Minibinder variants against the QdtA cupin domain

The binder covers an exposed strand edge and the neighbouring, largely hydrophobic sheet surface of its target, a bacterial sugar 3,4-ketoisomerase QdtA cupin domain-containing protein. All structures and binding changes here are computational predictions, not experimental observations.

Target sequence: MSVGKDKKTMYYNEVKEIELPKIKDLRGNLTFLEQNNHIPFPIKRVYWIYDVPGGENRGGHAFKNTSEFIIPLSGGFTVDIKRGEKKSFFQLTQTNKGLYVPAMTWRKIGSFISNSVCLVITDTEFKDNIYIRDFMEYIKIYNTL

Starting binder, 83 residues: GEEKIRIAIFKYKVPLDPKELKDKKDKKDKEKERVWIIISHFNGKKPGDFDLLKTKEKKAKEDKEDEDVADLFKKAFGIKDEN

A model of the two together, with the target as the first chain:
């Protein structure tokens, strides 16, 4: 059944919510994760999106070669997912519950609550990302897999 | 009150297990890299001791990694203060 592709980064895992450990304390909560343990990839890049104006979206692309883990550091937002023609969406509002998004997944982040901060962790550096920004092109490539 | 969020990233090397070592012929590849991300929310109070490991006896052999993360978190944030 193997197609010789790296199933660990592209087709091994579907889009999935992952609950991370949370340590409660009266002064505030702590959560944590480890590469190749709590998430199924090495951590190569971390960035965050903040001060998103009302009604605006971020994303609207797929990564050909990059997996992501998306966490609401504060506030909340919705991640709209397409894998081929299959649609789904996830509302992320808890810092210890993130969304794993494997390569070749079309995604868009929106519906931000005021003062939300969206943390994104990826398995490629920015210079190594391969974006697909045209949905019709994404669908063509997805259907050849 | 005010809320603060801190993110710490820890990167370090540890020795491979015996099973992991048998797949390595080069002695220079005796280590693996671990990377953690720690996210802390603070509700406007100074950081203090966290009760990260309240039952050390049941964790003696079972959940060593959670203790390691607690140590890393305390070192990275200097969280030993009481308040």
């Amino acid at each position: 059944m193997s197609v010789g592709k790296d199933k660990k980064t592209m087709y091994y895992n579907e889009v999935k919510e992952i609950e991370l450990p949370k340590i409660k304390d009266l002064r505030g909560n702590l959560t944590f994760l480890e590469q190749n343990n709590h998430i199924p990839f090495p951590i190569k890049r971390v960035y965050w999106i903040y001060d998103v104006p009302g009604g605006e979206n971020r994303g609207g692309h797929a990564f050909k070669n990059t997996s992501e883990f998306i966490i609401p550091l504060s506030g909340g937002f919705t991640v709209d997912i397409k894998r081929g023609e299959k649609k789904s969406f996830f509302q992320l509002t808890q810092t210890n519950k993130g969304l794993y998004v494997p390569a070749m997944t079309w995604r868009k982040i929106g519906s931000f609550i005021s003062n939300s901060v969206c943390l994104v962790i990826t398995d490629t550096e920015f210079k190594d990302n391969i974006y697909i920004r045209d949905f019709m092109e994404y669908i063509k490539i997805y259907n050849t897999l | 009150g005010e809320e603060k969020i801190r993110i710490a990233i820890f990167k370090y090397k540890v020795p491979l297990d015996p099973k992991e070592l048998k797949d390595k012929k080069d002695k220079k590849d005796k280590e693996k890299e671990r990377v953690w991300i720690i996210i802390s929310h603070f509700n406007g109070k100074k950081p203090g001791d966290f009760d990260l490991l309240k039952t050390k006896e049941k964790k003696a052999k079972e959940d060593k990694e959670d203790e390691d993360v607690a140590d890393l978190f305390k070192k990275a944030f200097g969280i030993k203060d009481e308040n």

The binder's second strand extends the target's sheet: V35, I37, I39, H41 and N43 form backbone hydrogen bonds with target Q35, L33, T31, N29 and R27, respectively. Its first strand adds packing against target V46, L73 and S74. Each variant is made from, and compared with, the best design so far, called the reference. Residues belong to the binder unless marked as the target's.

Variant 1. With V to N at position 35 and N to E at position 43, predicted affinity is lower. In the reference, V35 rests against target Q35 and I43, and N43 against target R27. The variant cannot be placed reliably. A polar amide probably suits target I43 less well than valine, but either mutation could be responsible.

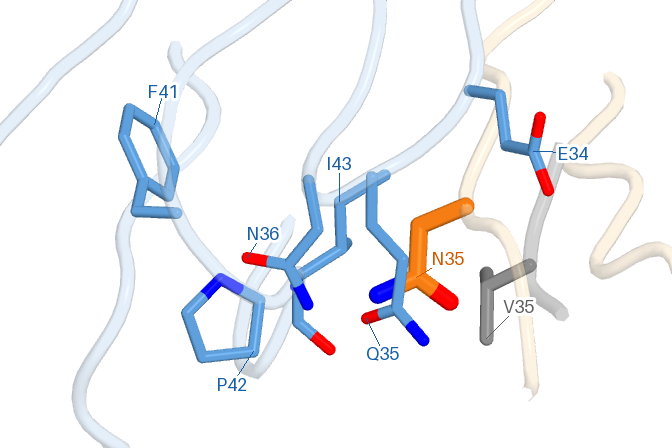
V to N at position 35, overlaid on the reference pose near target Q35 and I43, with the old side chain gray, the new one orange and target residues blue. In every panel, a dashed line is a polar contact in that particular model; some don't hold up in repeat predictions, and the text doesn't count them.

Variant 2. V to E at position 35 with D to M at position 66 comes out behind in the prediction. D66, in the third helix, only grazes target F32, whereas V35 belongs to the paired strand. No dependable pose emerges, but a charge beside hydrophobic target I43 seems the likelier cost.

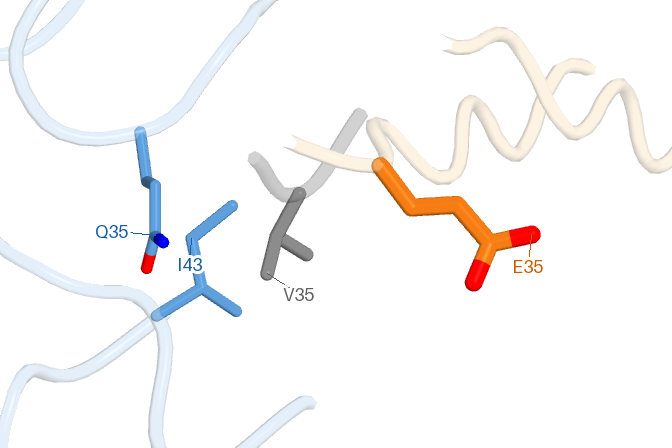
V to E at position 35, overlaid beside target Q35 and I43.

Variant 3. E to Q at position 33 with E to S at position 65 is predicted to weaken binding. E33 makes a backbone hydrogen bond to target Q35, and E65 lies near the like-charged target E34. Removing that repulsion might be expected to help, so the old contacts do not explain the result, and the new ones are uncertain.

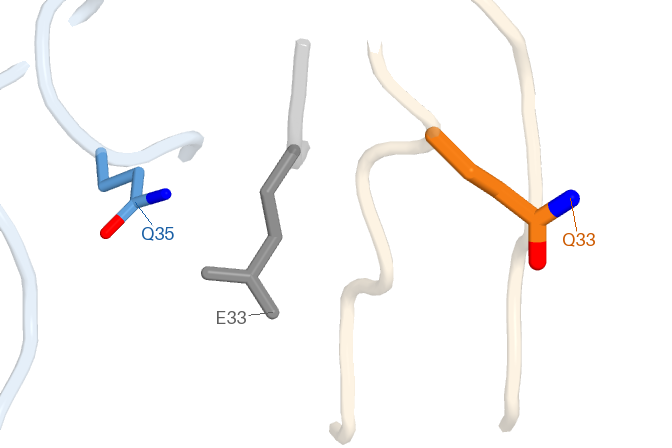
E to Q at position 33, overlaid beside target Q35.

Variant 4. With I to L at position 38 and E to K at position 67, the modelled interface improves. I38 touches target L30, while leucine, branching farther from the backbone, also reaches target F32. Position 67 has no lasting contact either way, making leucine the likelier contributor, though it is not tested alone. Elsewhere, F50 now meets target R27, and E65 lies against target F32 and hydrogen-bonds to target H38. This becomes the reference.

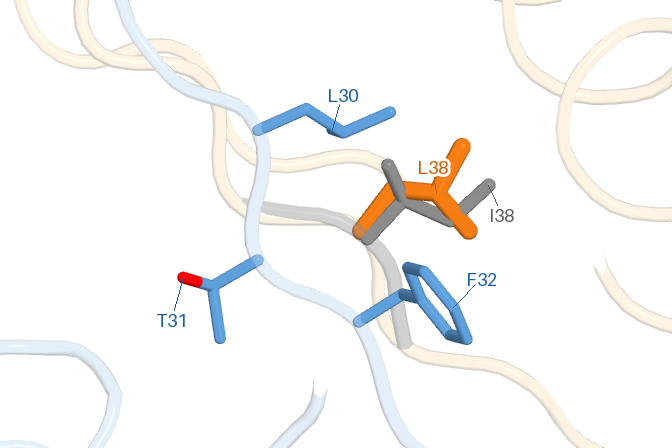
I to L at position 38, with target L30, T31 and F32.

Variant 5. S to E at position 40 with K to I at position 56 gives much lower predicted affinity. S40 brushes target N29 and L30, while K56, in the second helix, has no stable contact. A long, charged side chain may disturb the strand pairing, but there is no trustworthy pose to confirm it.

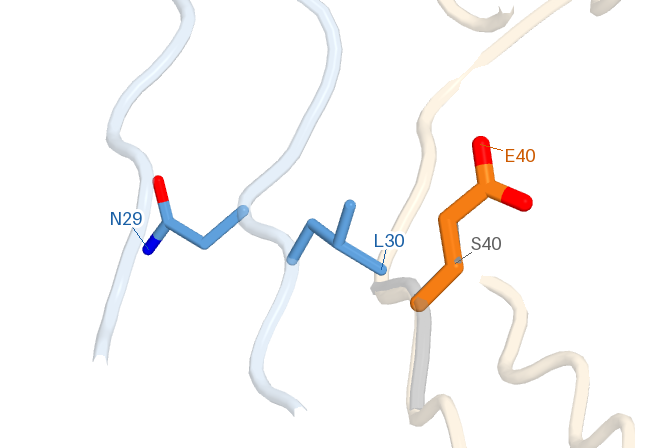
S to E at position 40, with target N29 and L30.

Variant 6. After F to I at position 50 and V to I at position 69, the modelled interface deteriorates sharply. In the reference, F50 lies across target D25 and R27, and V69 against target F32. The new arrangement is unresolved. Both sites stay hydrophobic, which suggests a problem of shape: a lost flat ring, added bulk, or both.

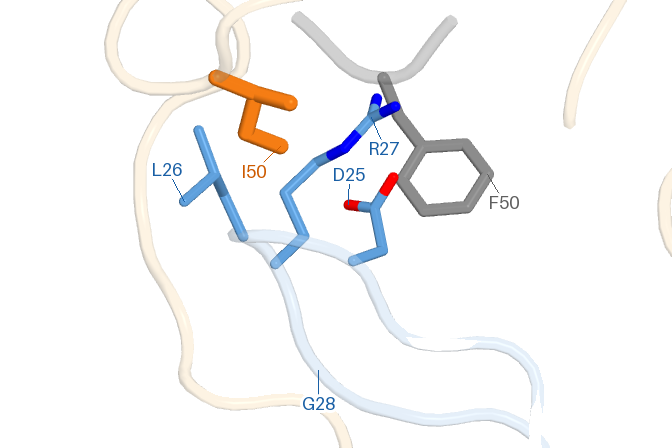
F to I at position 50, overlaid beside target D25 through G28.

Variant 7. V to H at position 35, on its own, comes out far behind in the prediction. Valine fits against target Q35 and I43 while its backbone pairs with the target strand. Histidine yields no reliable pose. Together with the asparagine and glutamate variants, this suggests a site suited to a compact, nonpolar strand former.

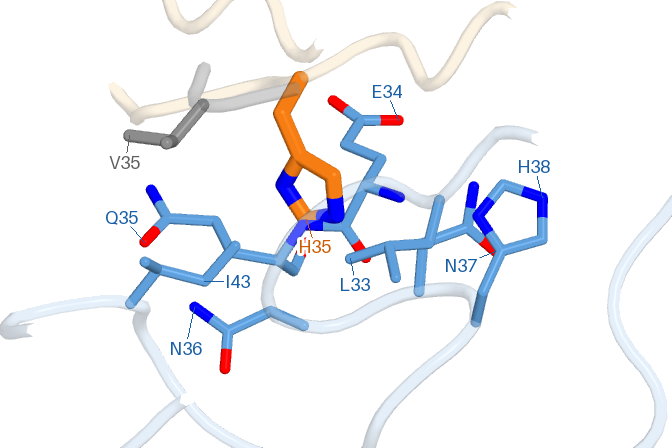
V to H at position 35, overlaid near target L33, Q35 and I43.

Variant 8. W to L at position 36 with E to S at position 65 is predicted to weaken binding greatly. W36 spans target F32, L33 and E34, and E65 engages target F32 and H38. The variant's contacts cannot be assigned, but both replacements are smaller and probably leave this patch poorly covered.

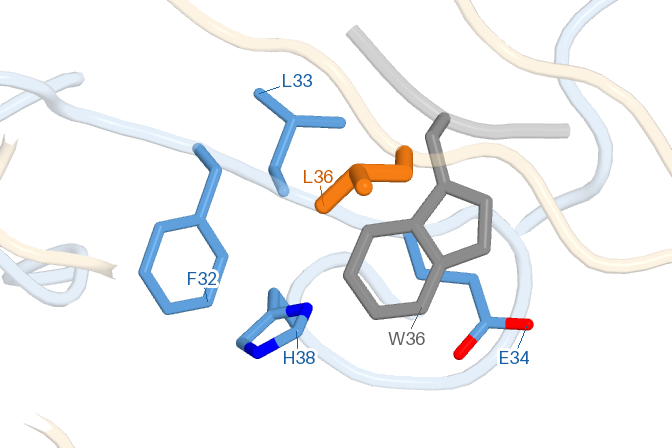
W to L at position 36, overlaid near target F32, L33, E34 and H38.

Variant 9. E to D at position 65 with D to L at position 66 leaves predicted affinity about the same. The shorter D65 no longer holds target F32 and H38, while L66 gains packing against target I23. N43 also loses its hydrogen bond to the backbone of target L26. Gain and losses may cancel, and the reference stands.

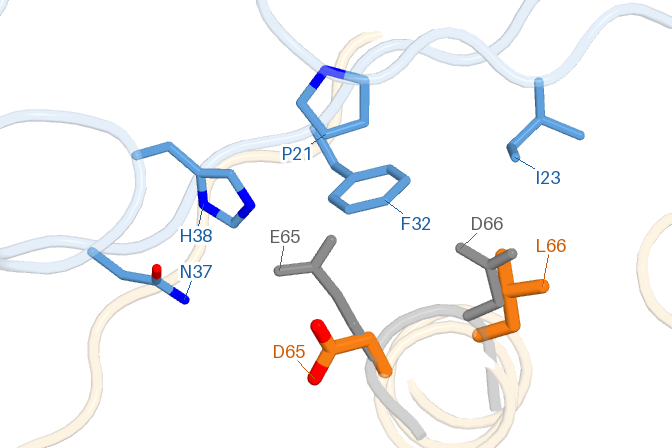
E to D at position 65 and D to L at position 66, with target I23, F32 and H38.

Variant 10. With R to I at position 34 alone, predicted affinity is far lower. R34 forms a salt bridge with target E34, which isoleucine cannot make. Although the variant has no settled pose, loss of that charge pair is the simplest explanation.

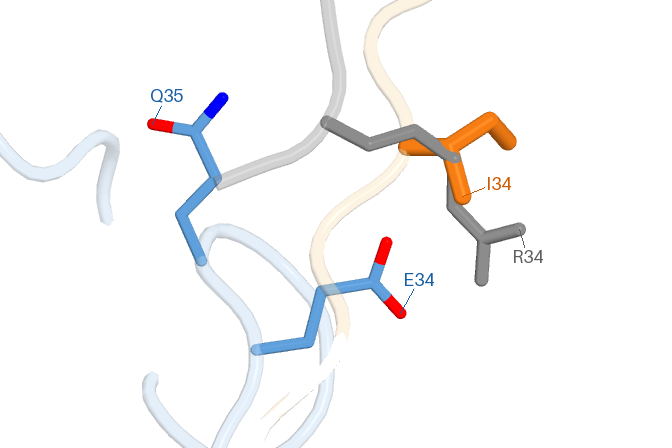
R to I at position 34, overlaid beside target E34 and Q35.

Variant 11. W to R at position 36 with F to I at position 50 falls far behind in the prediction. These mutations remove the rings covering target F32 through E34 and target D25 and R27, and the binder's placement becomes uncertain. Lost aromatic packing is a plausible cause, though the two effects cannot be separated.

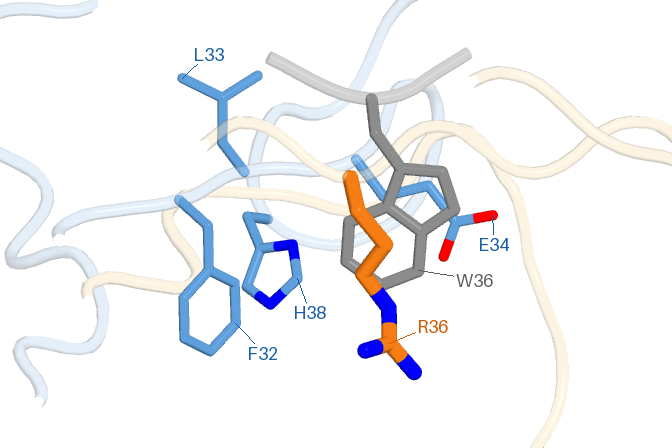
W to R at position 36, overlaid near target F32, L33, E34 and H38.

Variant 12. L to M at position 53 with D to E at position 66 comes out roughly level in the prediction. Methionine gives up leucine's contact with target I23, and neither acid at position 66 holds a steady contact. F50 trades packing against target R27 for target L30, which may compensate. Neither mutation is kept.

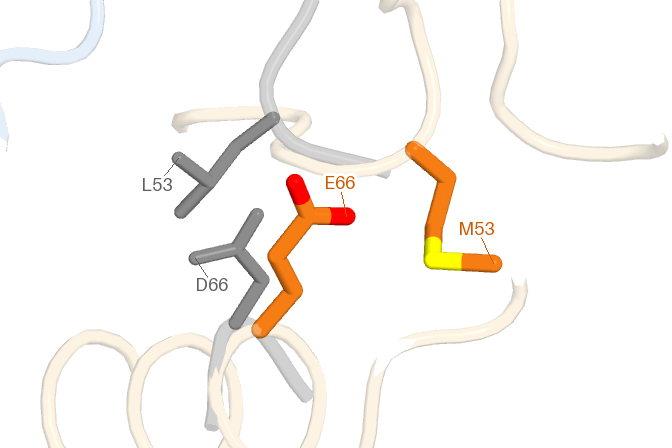
L to M at position 53 and D to E at position 66, with the old binder laid onto the new pose.

Variant 13. With R to Y at position 34 and L to D at position 52, the modelled interface deteriorates severely. The first removes the salt bridge to target E34, and the second puts an acid where leucine rests against target D25. No credible pose results, but lost attraction and added repulsion could both contribute.

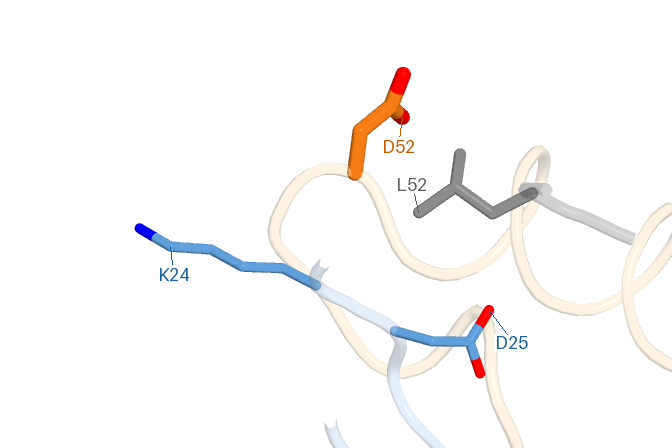
L to D at position 52, overlaid beside target K24 and D25.

Variant 14. K to D at position 45 with F to Y at position 50 leaves predicted binding essentially unchanged. The loop residue K45 has only marginal contacts to lose. Y50 spreads over target I23, D25 and G28 through L30, hydrogen-bonding to the backbone of target G28 and N29. Possibly offsetting this, I5, I39 and N43 lose contacts with target L73, I71 and L26, respectively. The reference stays.

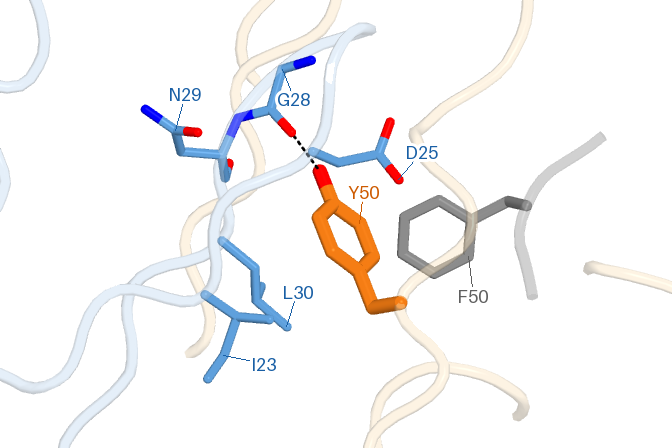
F to Y at position 50, with target I23, D25, G28, N29 and L30.

Variant 15. K to L at position 56, alone, is predicted to strengthen binding. Lysine has no lasting contact, whereas leucine settles against target I23, a hydrophobic match that plausibly explains the gain. T55 also reaches target I23, and D51 forms a salt bridge with target R27 while nearing the like-charged target D25. Although I39 and N43 shed some contacts, this becomes the reference.

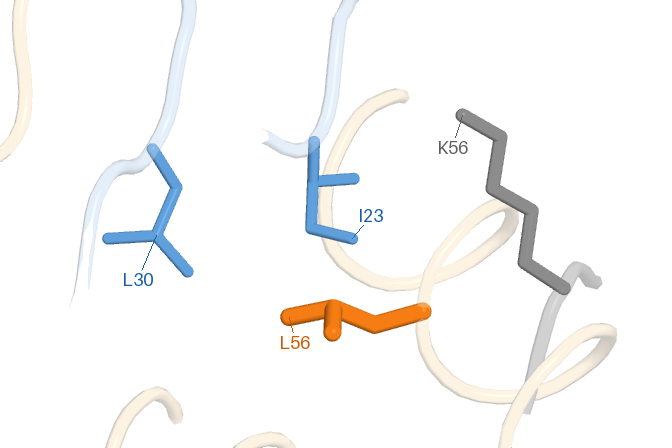
K to L at position 56, with target I23 and L30.

Variant 16. E to D at position 33 with E to I at position 65 makes predicted affinity much lower. Isoleucine cannot reproduce the hydrogen bond from E65 to target H38. Aspartate, a poor strand former, may also unsettle the backbone bond to target Q35. Without a reliable pose, both explanations remain tentative.

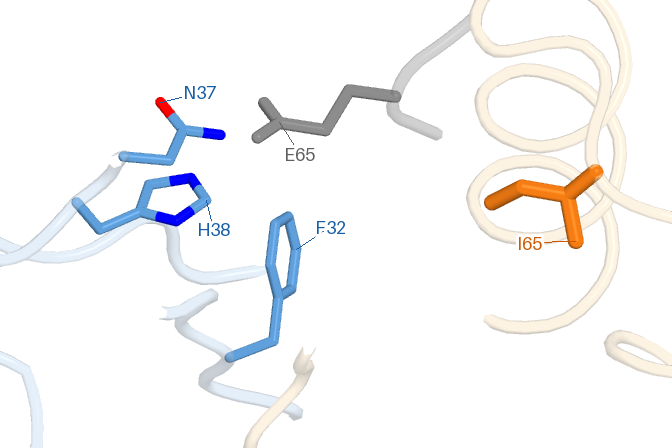
E to I at position 65, overlaid near target F32, N37 and H38.

Variant 17. N to H at position 43 with D to L at position 66 comes out ahead in the prediction. H43 keeps the backbone pairing with target R27. Where D66 only skims target F32, L66 packs against both target I23 and F32. That nonpolar contact, with E65 retained this time, is the likelier cause, though histidine may contribute. S40 and H41 gain hydrogen bonds to target N29, I7 shifts from target L73 to L119, and T55 leaves target I23. Both mutations enter the reference.

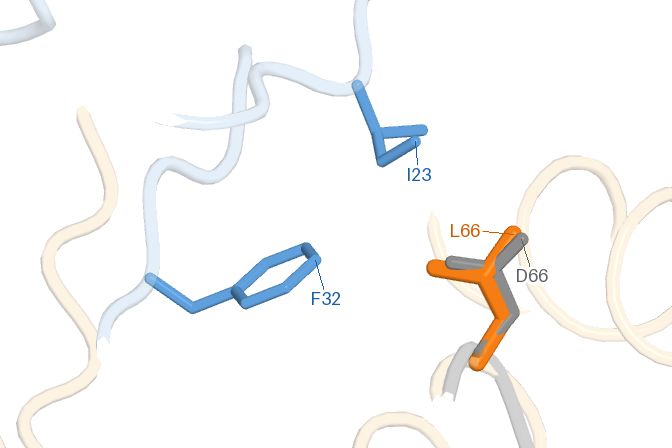
D to L at position 66, with target I23 and F32.

Variant 18. With I to L at position 7 and L to Q at position 52, predicted affinity holds about steady. Either residue at position 7 touches target L119. Q52 stays against target D25 but exchanges leucine's other contacts for hydrogen bonds to the backbone of target G28 and N29, while S40 and H41 lose bonds to target N29. The trade appears even, and neither mutation is carried forward.

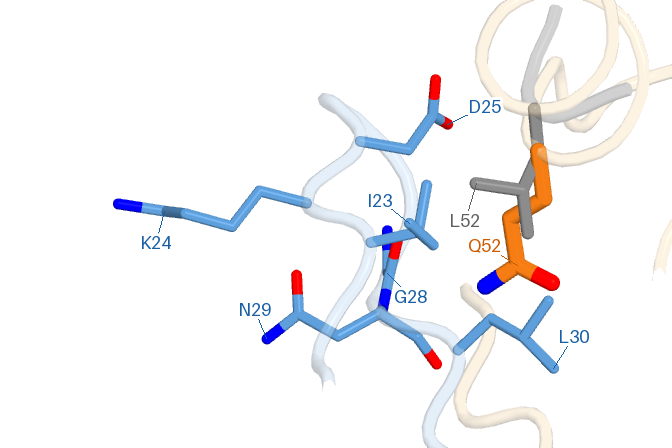
L to Q at position 52, with target I23, D25, G28 and N29.

Variant 19. E to D at position 33 with D to N at position 51 is predicted to weaken binding markedly. D33 loses the backbone bond to target Q35 and instead grazes target S74 and G75, while position 51 goes from marginal contact to nothing steady. I5, I7 and S40 also lose contacts. The pattern suggests a shift of the binder's strands, more plausibly arising at position 33.

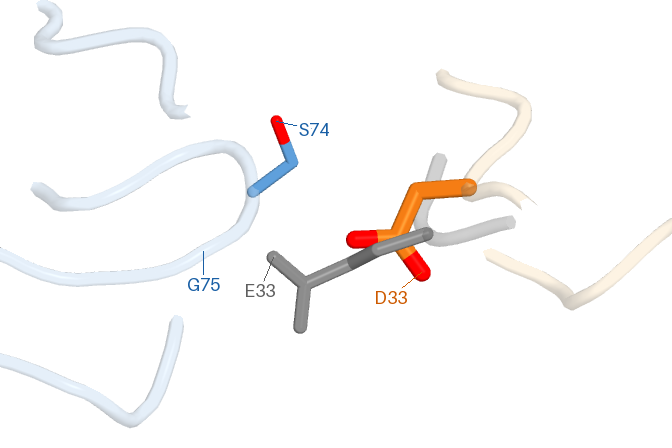
E to D at position 33, with target S74 and G75.

The best design is variant 17, which comes out far ahead of the start in the prediction and has a confidently modelled interface. It carries I to L at position 38, N to H at position 43, K to L at position 56, D to L at position 66 and E to K at position 67.

Final binder: GEEKIRIAIFKYKVPLDPKELKDKKDKKDKEKERVWILISHFHGKKPGDFDLLKTLEKKAKEDKELKDVADLFKKAFGIKDEN

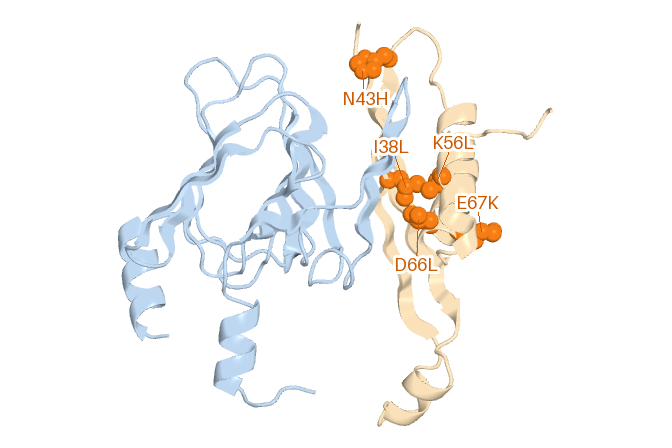
The final complex, with the target pale blue, the binder pale orange and side chains that differ from the start as orange spheres.

The predictions favor a binder that pairs a strand with the target edge from R27 to Q35. Along that strand, they favor arginine at position 34 opposite target E34, a compact valine at 35 against target I43, and probably a broad aromatic ring at 36 and leucine at 38 over target F32. I37, I39 and H41 also carry the modelled interface, though no variant tests them.

From the helices, the predictions favor hydrophobic cover for target I23, L30 and F32, supplied by L52, L66, V69 and F73, with E65 reaching target N37 and H38. Leucine at 56 helps on its own, although its contact with target I23 does not persist in the final model.

The clearest things to avoid are losing the positive charge at 34 and placing a larger, polar residue at 35. Paired mutations also argue, less directly, against aspartate at 33, acids at 40 or 52, and removing the rings at 36 or 50.